Redesigning a minibinder one mutant at a time

The target is an antitoxin SocA-like Panacea domain-containing protein.

Target sequence: MKLSREREKLLNAIIFFCNNTKHCYKLKLMKLLYYLDFWHFKETGRSVTGLTYRAWDKGTVPTKVYWEIDPPNNPDDLKEFLYVEEEVYDEITGKKKFNIKAKKDFNEKIFTKREIEILKRIVEVFYDARGDLMKDATHLRNAPWDKTIKEKGKNAEIDYLLALDDESNSLTPDIVKDKILFDKQNREVLDSL

Starting binder: NEAFEAQKDKVMLIIKLALEDLVEDGIPLEALKKVMPQNIKLVAEIFGFDLEDFAEVAEELNEFEGSLDGFIDEAVKGVSAAVSKAYKKYKAAQ

Here is the predicted structure of the unmutated complex.
Amino acid sequence: MKLSREREKLLNAIIFFCNNTKHCYKLKLMKLLYYLDFWHFKETGRSVTGLTYRAWDKGTVPTKVYWEIDPPNNPDDLKEFLYVEEEVYDEITGKKKFNIKAKKDFNEKIFTKREIEILKRIVEVFYDARGDLMKDATHLRNAPWDKTIKEKGKNAEIDYLLALDDESNSLTPDIVKDKILFDKQNREVLDSL
Amino acid sequence: NEAFEAQKDKVMLIIKLALEDLVEDGIPLEALKKVMPQNIKLVAEIFGFDLEDFAEVAEELNEFEGSLDGFIDEAVKGVSAAVSKAYKKYKAAQ
């Protein structure tokens, strides 16, 4: 099976998170993916996985993966890398969790040094965090989720440019917008080789 | 003037960062060289300069031999110099 670079990084990132954090249920995994893509974007103007995130009540959600994780919807490439176990954790309400387990070893070779460092930093920070705590962190005032809700409303796509601030580095939204054009043309040239 | 220099610095930073990303992605020198004609074309378009004003730097980068870091340095310096030269030519024609 041949995977796109972004898809292969996504599936391997999930393996890494499952093997290196506690409580790696569906909702925690959604938050870990958010930090991977948005922390990387903040440093570089590029995401790792290319996922689209939306401002849902439950947080900053990569909606494609959110639905794929439900076992009836598991695509074949996902099933080769991981499996998902359904778990009832509140017998009164019937509420369920989706526990995610790795089937393959993590392939570090597909990631850049920066991507590896970000993966390691995320697992260090969130090793034993529960999804509720991580929801609170993603909803902080002026975080991308909060800005999206205020400007566009619930369920809107979260613009990756909202990861940027001038206190962190020299990357500004204006610079990143122009850089995207150069990056797009560079990729087109490289693909044609 | 100050507006031109600020725009030049911004565009050179963008080129530097974009090339550094490709190096980090593992793109080899020979492939890196092949993106430069399009980068130069974008630079010429941004400033409204004639693409022919960049022909010399394009050839120099195509012929570059050395490290990846050396290539990025040469590309940024060479394109910046070409932009400055083209600006002086433009101003002299006003």

The structures and binding effects described here are model predictions, and experiments might show something different.

Is predicted binding weaker or stronger when the binder has valine in place of Ile27 and glutamate in place of Leu68? Neither. The shorter Val27 still reaches the target's Leu190 from its loop, and position 68, in the binder's fourth helix, has no lasting target contact either way. The starting design remains the best so far, the incumbent.

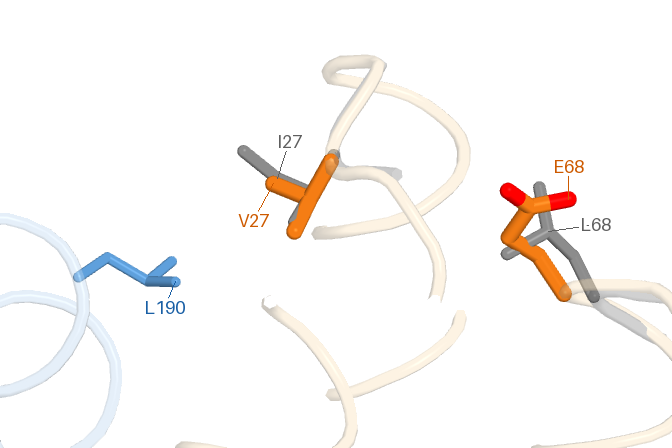
Valine in place of Ile27 and glutamate in place of Leu68, with old side chains gray, new ones orange and the target's Leu190 blue. Only one of the repeated predictions is pictured each time, with dashes for its possible hydrogen bonds; the description keeps to bonds found in a majority of the models.

Is a mutant with glutamate in place of Asp25 and isoleucine in place of Val43 expected to bind worse than the incumbent? No, they are comparable. Glu25 keeps the salt bridges to the target's Arg5 and Arg46 and adds Arg187, while Ile43 rests on the target's Phe182 as valine does. Both replacements preserve the local chemistry, and neither is kept.

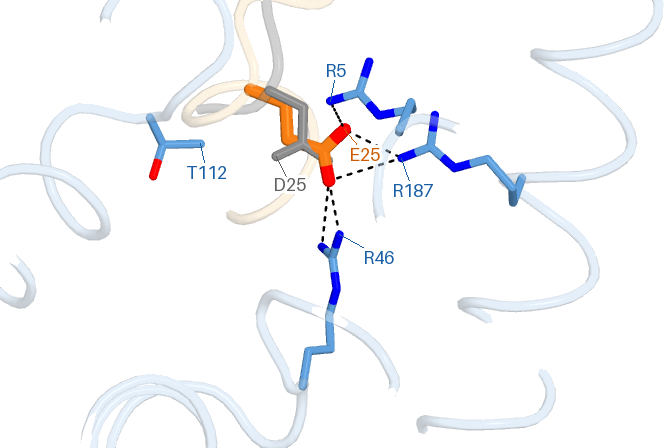
Glutamate in place of Asp25, with the target's Arg5, Arg46, Thr112 and Arg187.

With aspartate in place of Leu22, does the binder hold the target more or less avidly? Far less avidly, the prediction says. Leu22, in the first helix, lies against the target's Asn186 and Leu190, whereas the mutant cannot be placed reliably. Trading a hydrophobic contact for a charge that prefers water is probably costly. Leucine stays.

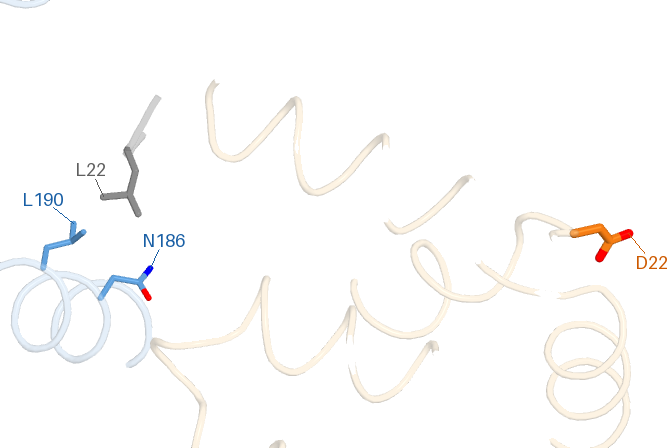
Aspartate in place of Leu22, laid onto the earlier pose, with the target's Asn186 and Leu190.

Do alanine in place of Ile14 and glutamate in place of Gln38 help or harm predicted binding? They help. Ala14 gives up the target's Ile175 but still meets Asp178, Lys179 and Phe182. Glu38, in the second helix, keeps the target's Val189 and adds Gln185. The binder's Val11 and Leu13 now reach the target's Phe182 and Ile175 respectively, although its Lys10 loses contacts, including a salt bridge to Asp178. A smaller residue at 14 may let the helices settle closer, but either replacement could be responsible. Both enter the incumbent.

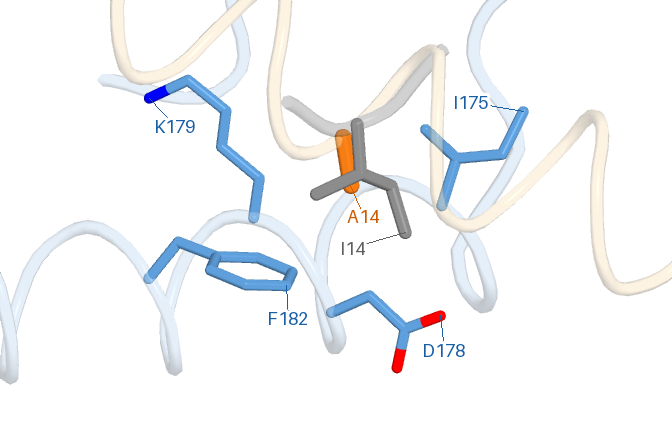
Alanine in place of Ile14, with the target's Ile175, Asp178, Lys179 and Phe182.

Do aspartate in place of Ala14 and valine in place of Asn39 give better affinity than the incumbent has? No, far poorer predicted affinity, with no dependable bound arrangement. Asp14 would bring negative charge beside the target's Asp178 and Phe182. Asn39 touches that same ring and hydrogen-bonds to the target's Asn186, a bond valine's side chain cannot make. Either could hurt, and both are dropped.

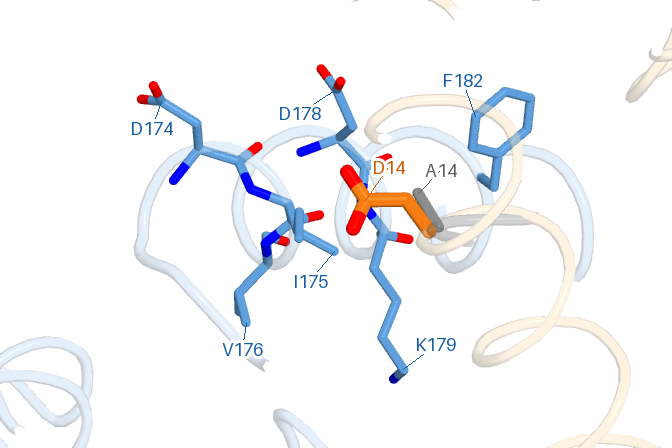
Aspartate in place of Ala14, overlaid on the earlier pose, with target residues including Asp178, Lys179 and Phe182.

Weaker or stronger, the binder with histidine in place of Leu13? Stronger, as modelled. Histidine leans on the target's Ile175 just as leucine does, and the binder's Lys10 regains its packing against the target's Asp174. A more polar side chain may suit this spot, though the contacts do little to explain the gain. His13 joins the incumbent.

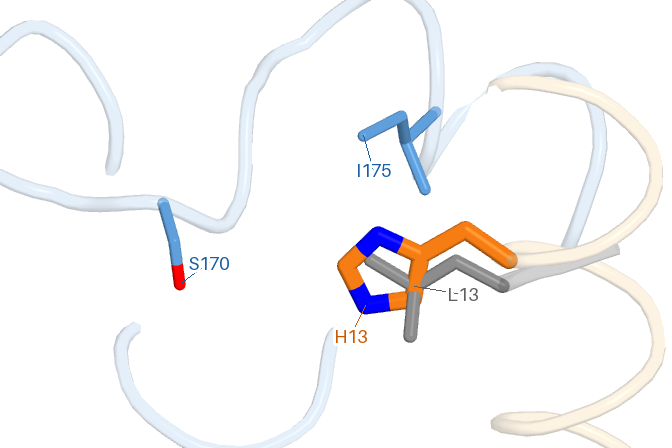
Histidine in place of Leu13, with the target's Ser170 and Ile175.

Is the mutant with isoleucine in place of both Ala18 and Lys34 a worse binder? Yes, it is predicted to be much worse, and its position on the target is uncertain. Ala18 only grazes the target's Lys179, Phe182, Asp183 and Asn186, a largely polar niche that a branched hydrocarbon might crowd. Lys34's contact with the target's Leu193 could also suffer. The incumbent stands.

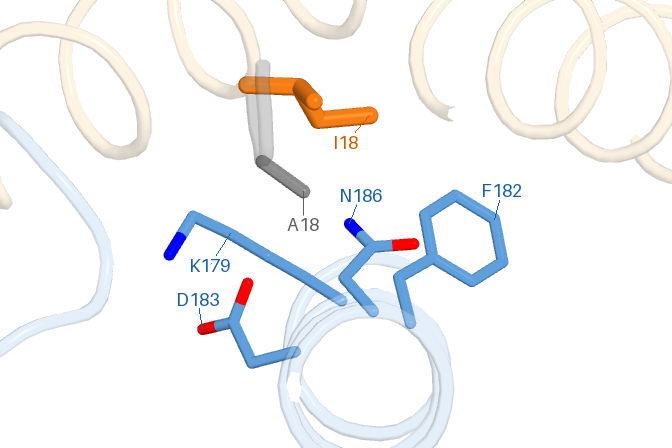
Isoleucine in place of Ala18, with the target's Lys179, Phe182, Asp183 and Asn186.

With valine in place of Ile15 and serine in place of Ala18, is binding more or less avid? More avid, by the prediction. Val15 retains the contact with the target's Phe182. Where alanine hardly engages, Ser18 hydrogen-bonds to the target's Asn186 and to both the side chain and backbone of Asp183. A small hydroxyl satisfying these polar groups is a plausible explanation, although valine may contribute. Both are carried forward.

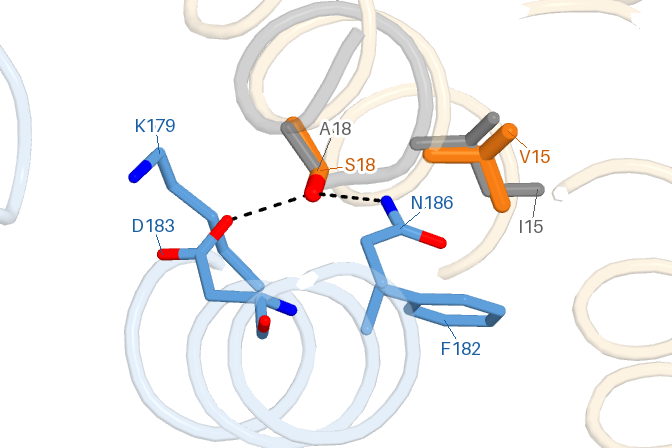
Serine in place of Ala18 and valine in place of Ile15, with the target's Lys179, Phe182, Asp183 and Asn186.

Do arginine in place of Gln7 and serine in place of Asp50 help or harm? They harm predicted binding and are discarded. Gln7 has no steady partner on the target, whereas Arg7 forms a salt bridge with the target's Asp178. Position 50, in a binder loop, stays out of the interface. These contacts do not explain the loss.

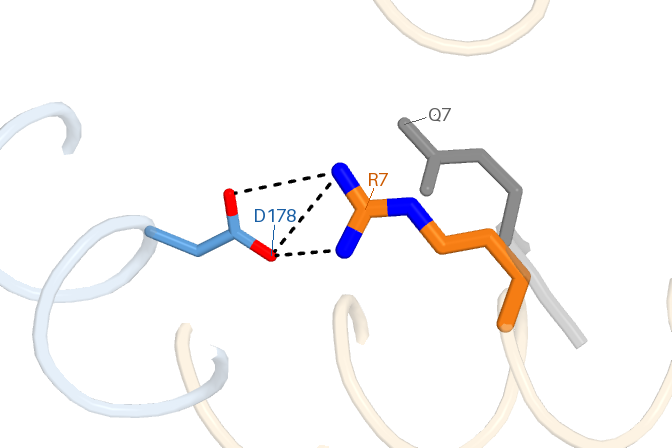
Arginine in place of Gln7, with the target's Asp178.

Does arginine in place of Gln7 give better affinity when paired with alanine in place of Lys85? No, computed affinity is again poorer than the incumbent's. The bridge to the target's Asp178 returns, and neither residue at 85, in the fourth helix, holds on to the target. Arg7, shared by both mutants, is the natural suspect, though it is never tried alone. This pair is dropped too.

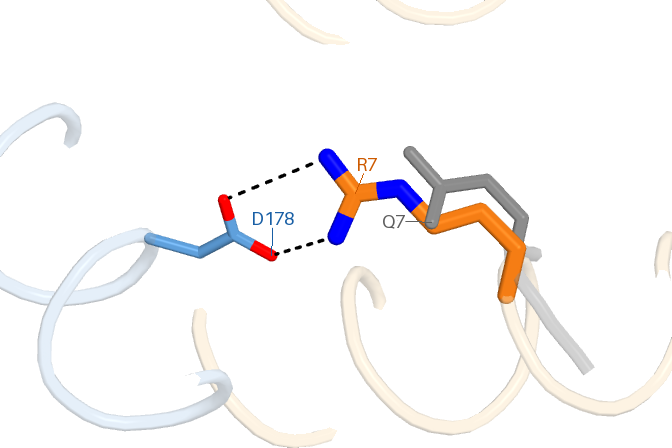
The target's Asp178, shown with arginine in place of the binder's Gln7.

Is binding weaker or stronger with arginine in place of Glu24? Far weaker, in the model. Glu24 bridges to the target's Arg46 and Arg114 and touches Thr112. Arg24 finds the target's Glu117 but presses its positive charge against Arg114. The binder's Asp21 gains a bridge to Arg114, yet it and Asp25 lose contacts with Arg46, and Ser18 loses its bond to the target's Asp183 backbone. This basic patch appears to want an acidic partner, and Glu24 stays.

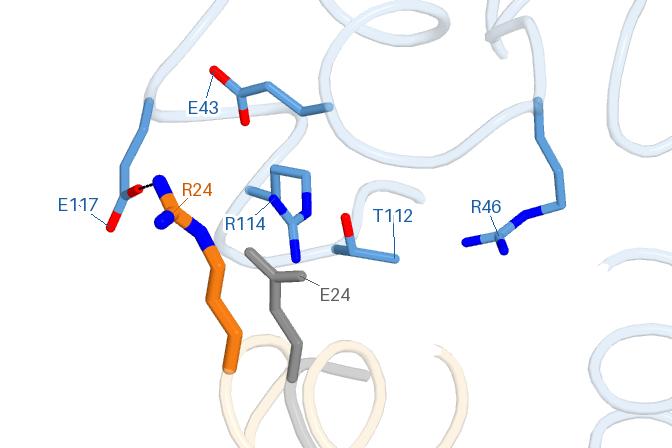
Arginine in place of Glu24, with the target's Glu43, Arg46, Thr112, Arg114 and Glu117.

Does a mutant with glutamine in place of Ala14 and valine in place of Ile27 bind worse than the incumbent? Yes, far worse by prediction, and no convincing complex emerges. Val27, beside the target's Leu190, is tolerated in the first mutant, so suspicion falls on Gln14. Since isoleucine also fits at 14, the trouble may be less bulk than a polar amide buried among the target's Asp178, Lys179 and Phe182. Neither replacement is kept.

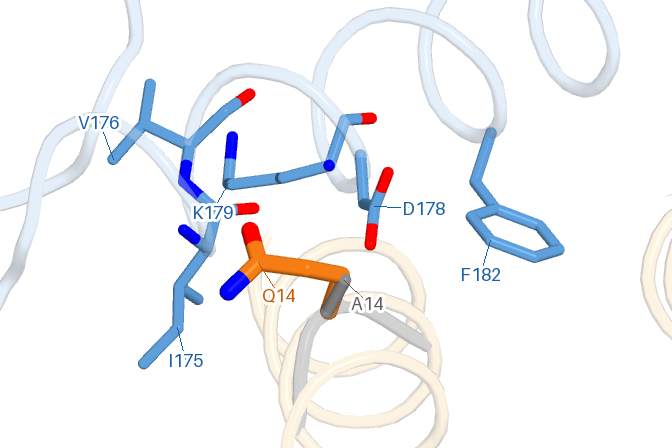
Glutamine in place of Ala14, set onto the earlier pose, with target residues including Asp178, Lys179 and Phe182.

With aspartate in place of Glu30, does the binder bind more or less avidly? Apparently neither, as predicted binding looks unchanged. This second-helix position keeps its charge and has no persistent target contact before or after. The incumbent retains Glu30.

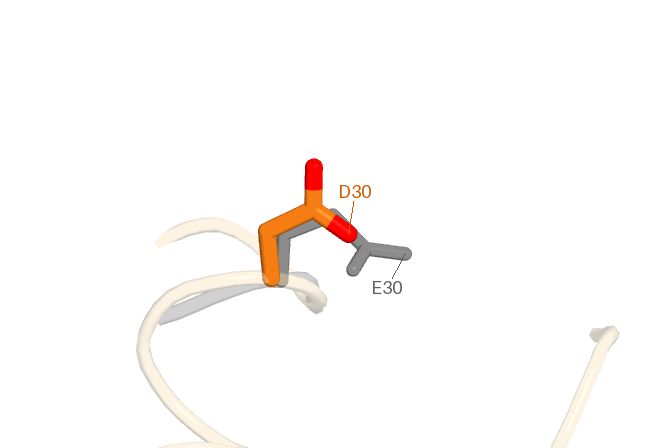
Aspartate in place of Glu30, with no target residue near enough to draw.

Do asparagine in place of Asp25 and arginine in place of Lys34 help or harm? They harm predicted binding greatly. Arg34 still lies against the target's Leu193. Asn25 exchanges the salt bridge to the target's Arg46 for a hydrogen bond to its Lys9, and the binder's Glu24 also loses its bridge to Arg46. Removing charge from this network is the likelier cause, though Arg34 cannot be cleared. Both are set aside.

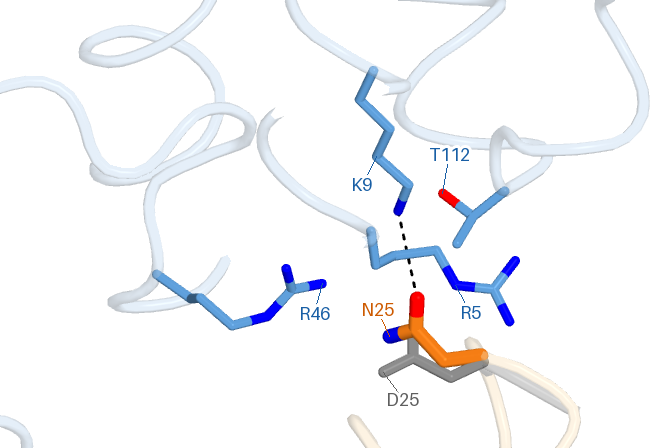
Asparagine in place of Asp25, with the target's Arg5, Lys9, Arg46 and Thr112.

Do asparagine in place of Ser18 and valine in place of Ile46 improve affinity? No, expected affinity is far poorer, and the mutant has no trustworthy placement. Asparagine may be too large to reproduce serine's bonds to the target's Asp183 and Asn186, while shortening Ile46 could loosen its contact with the target's Phe182. The incumbent is unchanged.

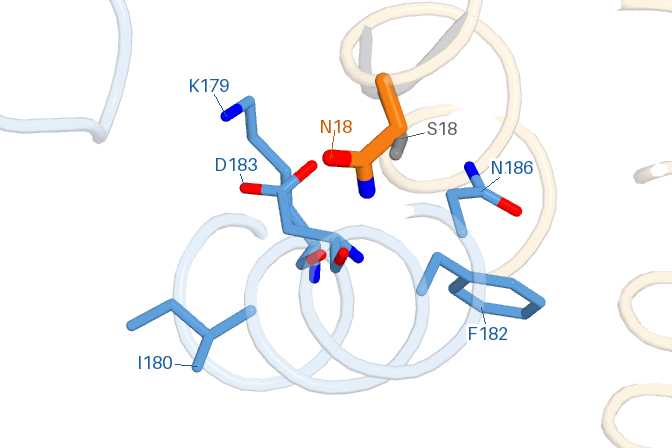
Asparagine in place of Ser18, superposed on the earlier pose, with target residues including Phe182, Asp183 and Asn186.

The best design overall therefore carries His13, Ala14, Val15, Ser18 and Glu38. It is predicted to bind far better than the starting design, through a confidently modelled interface.

Final binder: NEAFEAQKDKVMHAVKLSLEDLVEDGIPLEALKKVMPENIKLVAEIFGFDLEDFAEVAEELNEFEGSLDGFIDEAVKGVSAAVSKAYKKYKAAQ

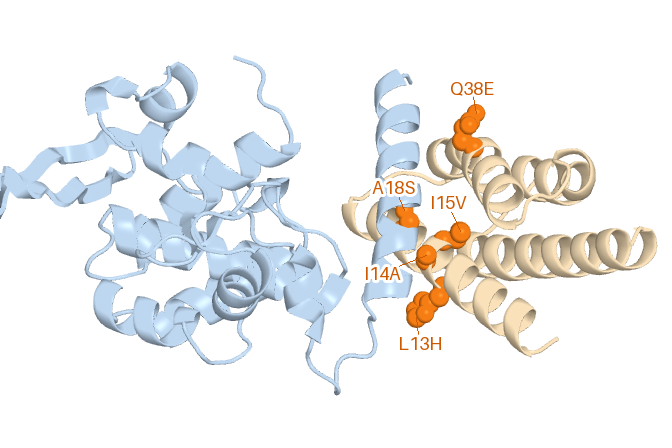
The whole final complex, with the target pale blue, the binder pale orange and the side chains that differ from the start as orange spheres.

What, then, does this target want? The predictions favor hydrophobic side chains from the binder's first two helices around the target's Phe182, supplied by Val11, Ala14, Val15, Leu42, Val43 and Ile46, with Leu22, Ile27 and Val35 covering the target's Leu190. Among these they favor compact hydrogen-bonding partners, Ser18 for the target's Asp183 and Asn186, and Asn39 for Asn186. The binder's His13 is preferred to leucine beside the target's Ile175, and its Glu38 sits against the target's Gln185 and Val189. Acidic residues at binder positions 21, 24 and 25 complement the basic patch around the target's Arg46 and Arg114.

The predictions argue against aspartate at binder position 22 and positive charge at 24. Less certainly, because those replacements come in pairs, they disfavor polar residues at 14, anything larger than serine at 18, loss of the charge at 25, and arginine at 7, even with its new salt bridge.